Minibinder mutants against (4S)-4-hydroxy-5-phosphonooxypentane-2,3-dione isomerase

The target was bacterial (4S)-4-hydroxy-5-phosphonooxypentane-2,3-dione isomerase.

Target sequence: MYIVHVFVHVKPDHIEAFKAATIENARNGVQEPGIARFDVIQQADDPTRFVLIEVYRTPDDPAKHKETAHYTQWREVCEPLLAEPRSRVVYDNVFPDEQGW

Starting binder sequence: GKKEKIKENVKKAFKKLLKEVEDEELKKEIEKYLDEIIEEAKKNYDSGSPELAAIPFEFKGKKYTLYVFKLSSGSFLIILSKVQ

Folding the sequences together gives this model.
């Protein structure tokens, strides 16, 4: 699997708007054949911080996600809501294996 | 003018939202907010924020919020969020 964690820091007065827009993107994202999982998690002790856990089936699938209308709309809506630019780290799965996603 | 174009584009985004709502009674309730959405979009269009409105309402004991976002194209994204 090709796994991406996106680290997001949201302006405090836009937390709920960010959640609403990001849930919409995640709901559409999990319908993409190249996406096995799309989790949106909020840091328990800092409500302004989130991780998007994006599990792709191939290294080419993130580019396909970024070409969708739902991603484009999410990026336009959410980037101005952020306190700082989002960052990302790429991972390979160690467990489970590919059949476990 | 600009305000008439905003109204027109909000109506397009609103129709798109309504197509995604399966509950016909909820759809009718949402329809009541079109004029408020248009007015908030006009009021806040040049505010510098993409979030133009967050309109809370209740329907059958459940809490919702309608979010209105400005897009760079001049179009809008309208999202029905269920409050947890």

All structures and binding effects described here were predicted by computation, not measured in a laboratory.

1. Phe69→Leu changed a residue on the binder's second strand whose ring lay against target Ala17, Ala21 and Val77. This mutant was expected to bind far more weakly than the starting design, which remained the current lead. It could not be placed reliably on the target. Leucine is also hydrophobic, so the site may have needed the size or flatness of the ring.

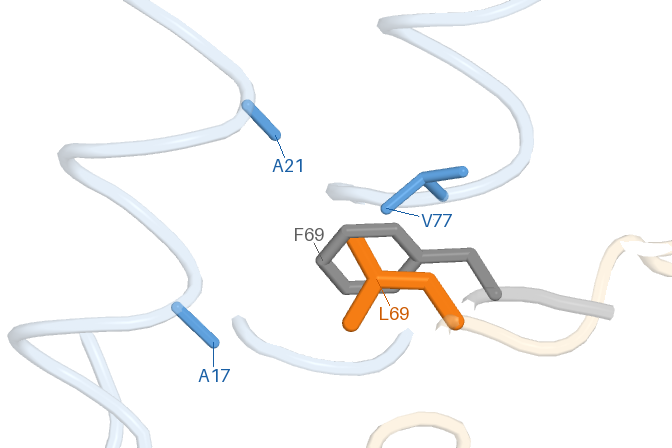
Phe69→Leu, with the old side chain in gray, the new one in orange, and target Ala17, Ala21 and Val77 in blue. Only one of the repeated predictions is pictured each time, with dashes for its possible hydrogen bonds; the discussion ignores those that don't recur across predictions.

2. Tyr67→Phe removed the hydroxyl from a second-strand ring that rested on target Glu16, Ala17 and Ala20. It made no real difference to predicted binding and was not kept. Phenylalanine touched the same residues, and binder Ile79 gained contact with target Ala20. The hydroxyl therefore seemed dispensable.

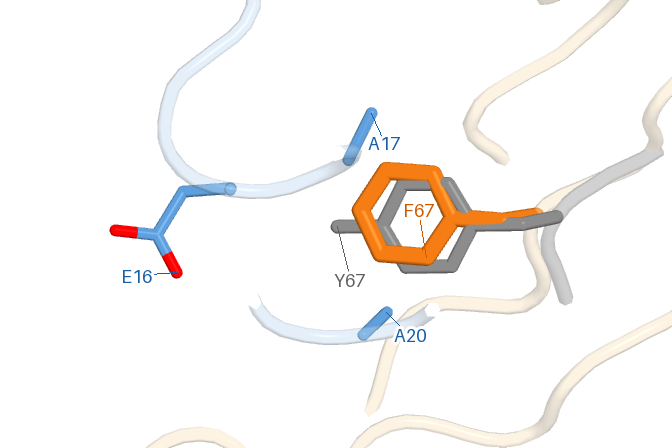
Tyr67→Phe beside target Glu16, Ala17 and Ala20.

3. Phe69→Gly removed the side chain that covered target Ala17, Ala21 and Val77. Predicted binding moved sharply downward, and the current lead stood. No dependable complex emerged. Glycine presumably left this nonpolar patch uncovered, and its flexibility may also have loosened the strand.

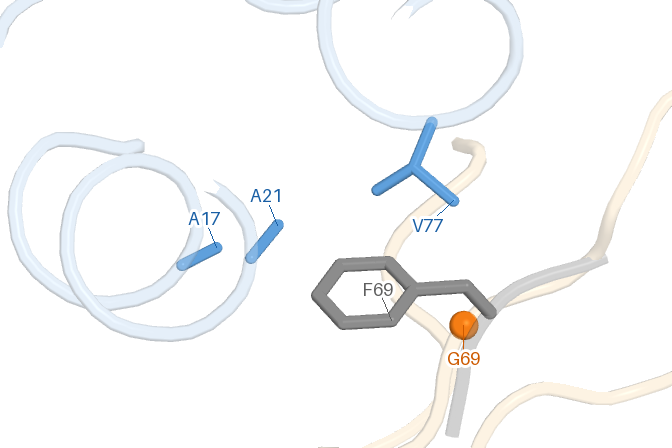
Phe69→Gly beside target Ala17, Ala21 and Val77.

4. Ile79→Phe put a ring on the binder's third strand, where isoleucine had touched target Ala21 and Glu24. Affinity was predicted to decrease greatly, and the mutation was dropped. The mutant's position on the target was uncertain. A branched aliphatic side chain suits a strand, and there may have been no room for a larger ring against the target helix.

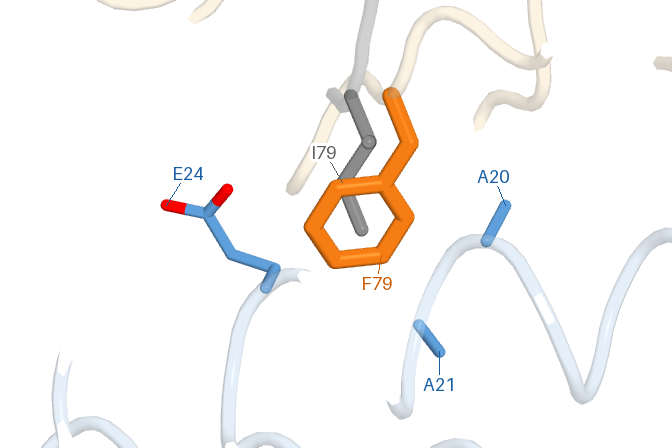
Ile79→Phe with target Ala20, Ala21 and Glu24.

5. Phe69→Val placed a short, branched side chain where the ring had met target Ala17, Ala21 and Val77. The mutant was expected to bind much more weakly than the current lead and was set aside. It had no trustworthy binding arrangement. Since valine favors strands, the likelier problem was lost reach and contact area.

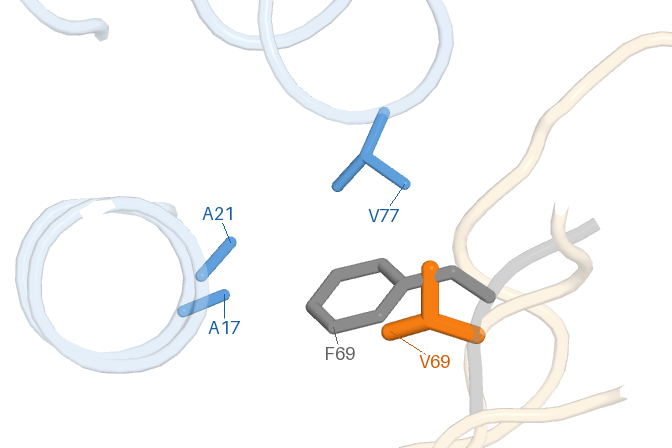
Phe69→Val with target Ala17, Ala21 and Val77.

6. Tyr67→Lys/Ser72→Arg replaced both the ring over target Glu16, Ala17 and Ala20 and a loop serine that hydrogen-bonded to target Glu76. The pair was predicted to impair binding severely, and neither mutation was kept. Although both new positive charges had a target glutamate nearby, no reliable complex was modelled. Losing the ring was a plausible cause, but this mutant could not separate the two effects.

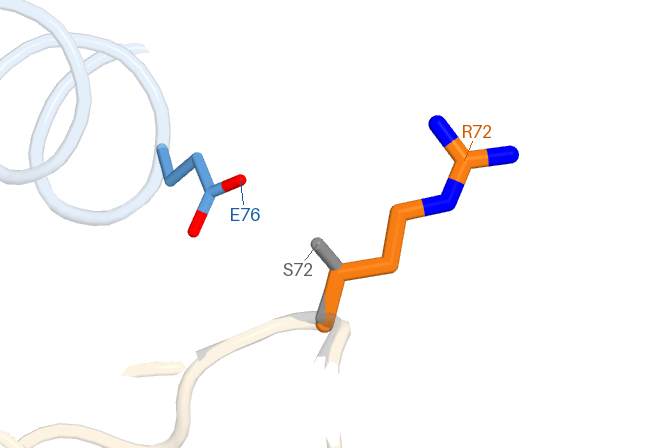
Ser72→Arg near target Glu76, with the mutant laid onto the earlier design's pose.

7. Phe69→Tyr/Leu77→Phe added a hydroxyl to the ring on target Ala17, Ala21 and Val77, and enlarged a third-strand residue that touched target Gln73. The predicted direction for binding was steeply downward, so the current lead stayed. The binder found no convincing position. Burying a polar hydroxyl, crowding the interface with another ring, or both could have been responsible.

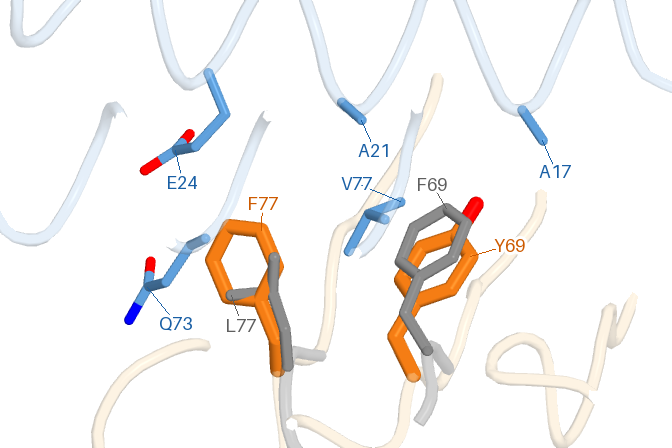
Phe69→Tyr/Leu77→Phe with target Ala17, Ala21, Glu24, Gln73 and Val77.

8. Pro50→Phe altered a binder loop residue that sat against target Val77, Pro80 and Leu81. With this mutation, affinity was predicted to fall a long way, and proline was retained. The complex was too uncertain to assign new contacts. Proline is compact and restricts the backbone, so phenylalanine may have disturbed the loop's shape or been too bulky.

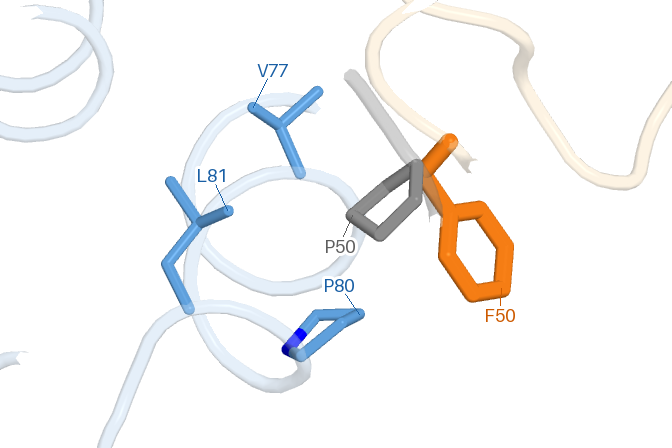
Pro50→Phe beside target Val77, Pro80 and Leu81.

9. Glu51→Arg/Ser81→Thr changed a loop glutamate that hydrogen-bonded to target His14 and touched Ala17, along with a third-strand serine that only grazed target Ala20. Far weaker binding was expected than for the current lead, and the pair was discarded. No bound arrangement could be trusted. The charge reversal may have spoiled the interaction with His14, although an effect of the threonine could not be excluded.

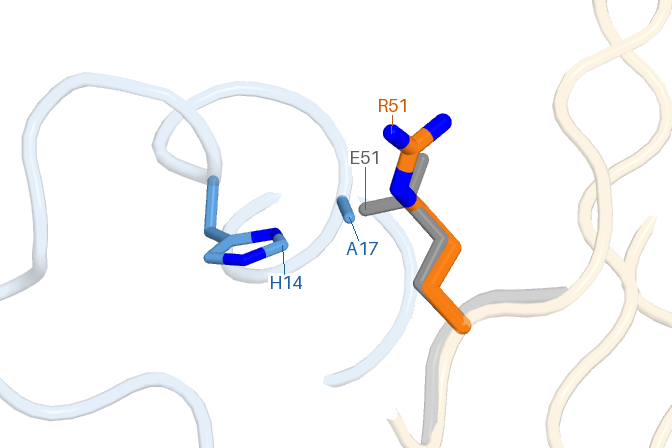
Glu51→Arg near target His14 and Ala17, with the mutant laid onto the earlier design's pose.

10. Tyr67→Met exchanged the ring on target Glu16, Ala17 and Ala20 for a flexible hydrophobic chain. It was predicted to weaken binding greatly and was not adopted. The mutant could not be seated on the target with any certainty. Phenylalanine had been tolerated here, which suggested that the small target alanines were best covered by a flat, rigid ring.

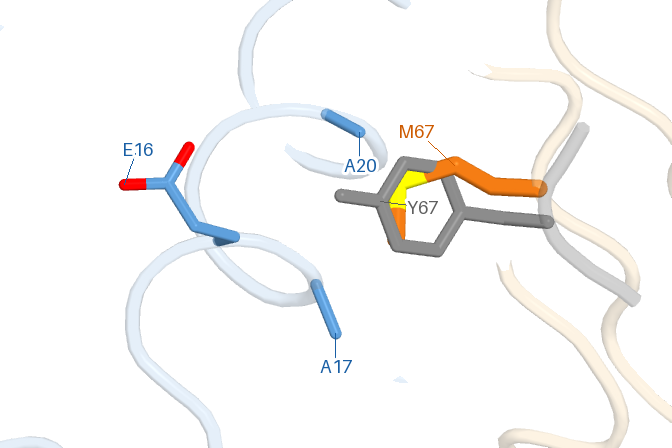
Tyr67→Met with target Glu16, Ala17 and Ala20.

11. Ser72→Lys replaced the loop serine that hydrogen-bonded to target Glu76. Predicted binding moved upward, and this mutant became the current lead. Lys72 lay against Glu76 and made a backbone hydrogen bond to it, while binder Ile79 gained contact with target Ala20. The longer side chain probably added packing, and its charge may have suited the glutamate, though no salt bridge was seen. The result also cast more suspicion on Tyr67→Lys in mutant 6.

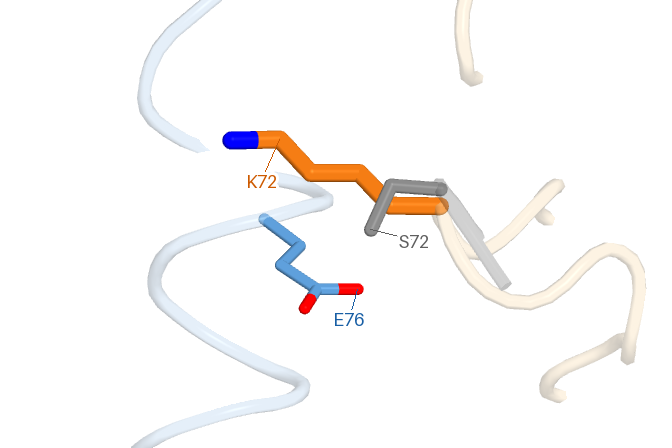
Ser72→Lys beside target Glu76.

12. Leu77→Lys put a charge on a binder residue that, in the current lead, only brushed target Gln73 and Val77. Affinity was predicted to decrease, so leucine stayed. The lysine formed a salt bridge with target Glu24, and binder Glu51 gained packing against target His14. Binder Leu71 shifted from target Gln73 to Glu76, while binder Pro50 and Phe69 lost contact with target Val77 and Ala21, respectively. The salt bridge apparently did not repay the disturbed nonpolar packing.

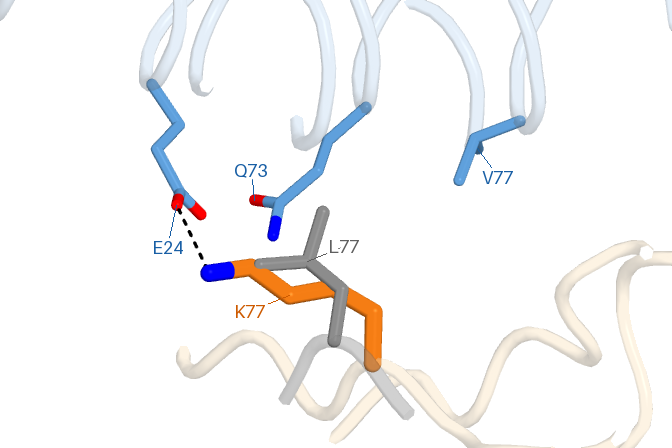
Leu77→Lys with target Glu24, Gln73 and Val77.

13. Ile30→Val shortened a residue in the binder's second helix that had no consistent contact with the target. The mutant was expected to bind about as tightly as the current lead and was not carried forward. Valine made no steady contact either, so this small change away from the interface probably mattered little.

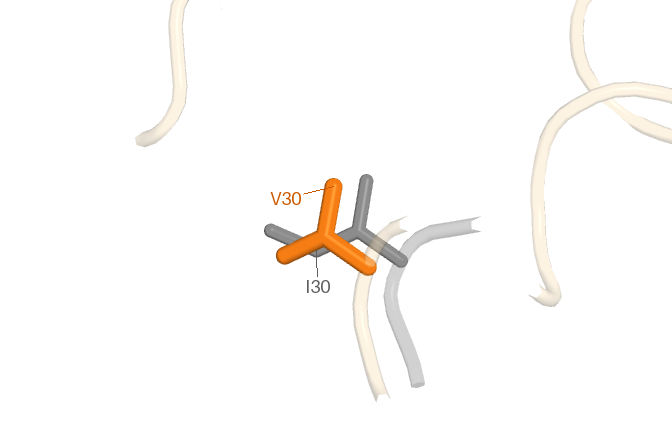
Ile30→Val, with no target residue close enough to be drawn.

14. Glu51→Asp shortened the acidic loop residue that hydrogen-bonded to target His14 and touched Ala17. It was predicted to improve binding, and it joined Lys72 in the current lead. Aspartate kept the hydrogen bond and rested against His14 instead of Ala17, while binder Leu71 moved from target Gln73 to Glu76. The shorter chain may have presented the same charge to the histidine with a closer fit and less flexibility.

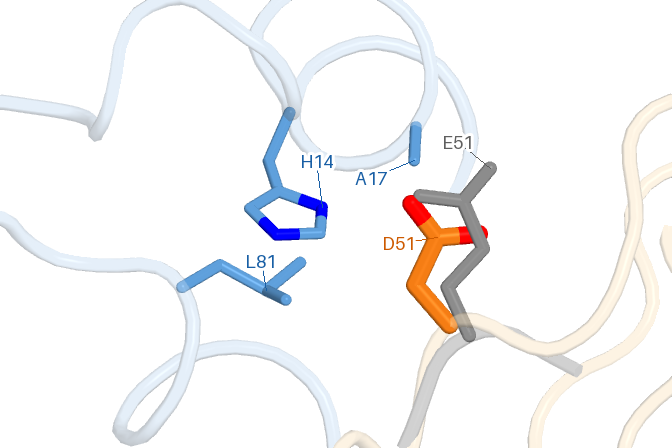
Glu51→Asp with target His14, Ala17 and Leu81.

15. Ser81→Tyr placed a large ring where serine had scarcely reached target Ala20. Predicted binding showed no clear movement either way, and the current lead was unchanged. Tyrosine hydrogen-bonded to target Glu16 and lay against Ala20 and Ile23, while binder Leu71 returned from target Glu76 to Gln73. The contacts did not explain why the added coverage brought no gain.

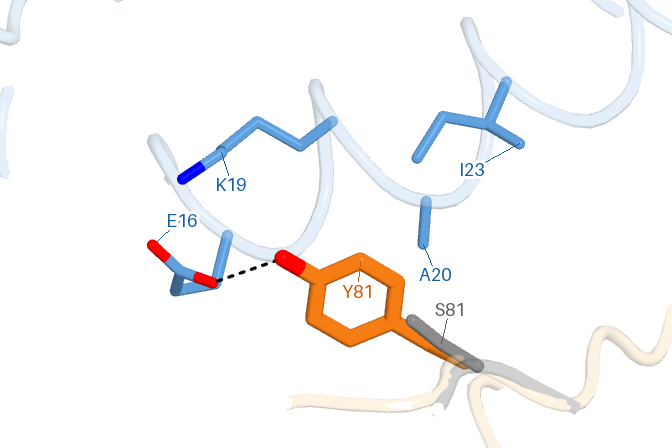
Ser81→Tyr with target Glu16, Lys19, Ala20 and Ile23.

16. Leu52→Tyr/Val83→Lys changed a first-strand residue and one near the binder's C-terminus, neither in steady contact with the target. Affinity was predicted to stay about level, and the pair was not kept. Tyr52 hydrogen-bonded to target His14 and nestled against His14, Ala17 and Leu81, whereas Lys83 made no lasting contact. Binder Leu71 gained contact with target Gln73, as did binder Leu77 with target Val77. However, binder Asp51 lost its hold on His14, and binder Pro50 left Val77, so gains and losses may have cancelled.

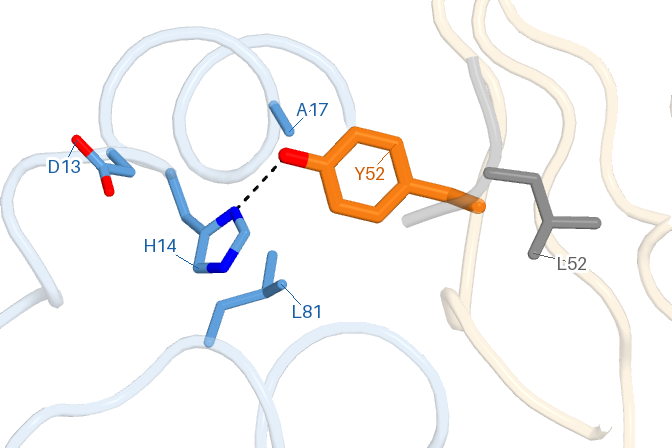
Leu52→Tyr with target Asp13, His14, Ala17 and Leu81.

17. Leu52→Tyr/Ser81→Tyr replaced a leucine with no steady target contact and a serine that just grazed target Ala20. This mutant was expected to bind more tightly than the current lead, and it took over. Tyr52 again hydrogen-bonded to target His14 and touched His14, Ala17 and Leu81, with the same gains and losses elsewhere as in mutant 16. Tyr81 hydrogen-bonded to target Glu16 and lay along Glu16, Lys19, Ala20 and Ile23. The tyrosines may have steadied each other by holding different parts of the site. Tyr52 was never tested alone, however, so Lys83 could instead have masked its benefit earlier.

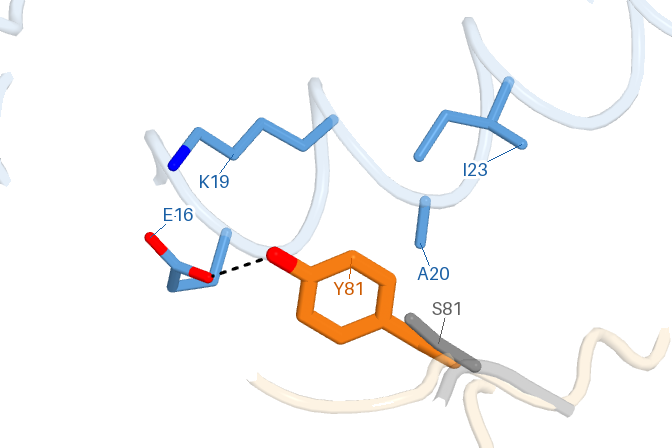
Ser81→Tyr beside target Glu16, Lys19, Ala20 and Ile23.

The best design overall was mutant 17, which carried Glu51→Asp/Leu52→Tyr/Ser72→Lys/Ser81→Tyr. It was predicted to bind far better than the starting design, and its interface was modelled with confidence.

Final binder sequence: GKKEKIKENVKKAFKKLLKEVEDEELKKEIEKYLDEIIEEAKKNYDSGSPDYAAIPFEFKGKKYTLYVFKLKSGSFLIILYKVQ

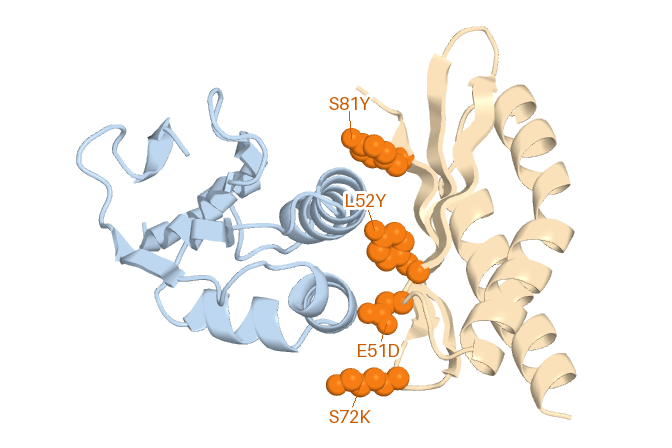
The whole final complex, with the target in pale blue, the binder in pale orange and the side chains that differ from the start as orange spheres.

Against this mostly helical site, the predictions favored a closely fitted hydrophobic center on the binder's strands. Position 69 did best with phenylalanine over target Ala21 and Val77. Position 67 called for an aromatic ring, tyrosine or phenylalanine, over target Glu16, Ala17 and Ala20. Aliphatic residues completed the center, with binder Ile79 on target Ala20, Ala21 and Glu24, and binder Leu77 on target Val77.

Around that center, the predictions favored lysine at binder position 72 against target Glu76, and tyrosines together at 52 and 81, which combined packing with hydrogen bonds to target His14 and Glu16. Aspartate was preferred to glutamate at binder position 51, although its value was not retested once Tyr52 took over the histidine contact. Binder Leu71 touched target Gln73 and Glu76, and binder Glu20 formed a salt bridge with target Arg27 while close to the like charge of target Glu24. Neither binder residue was mutated, so their contributions remained unknown.

The predictions argued against smaller side chains at binder position 69, loss of the ring at 67, phenylalanine at 50 or 79, and lysine at 77, even with its salt bridge. Phe69→Tyr/Leu77→Phe and Glu51→Arg/Ser81→Thr were disfavored as pairs. Overall, predicted binding improved when the hydrophobic center was left intact and the residues around it were adjusted, though extra contacts did not guarantee a gain.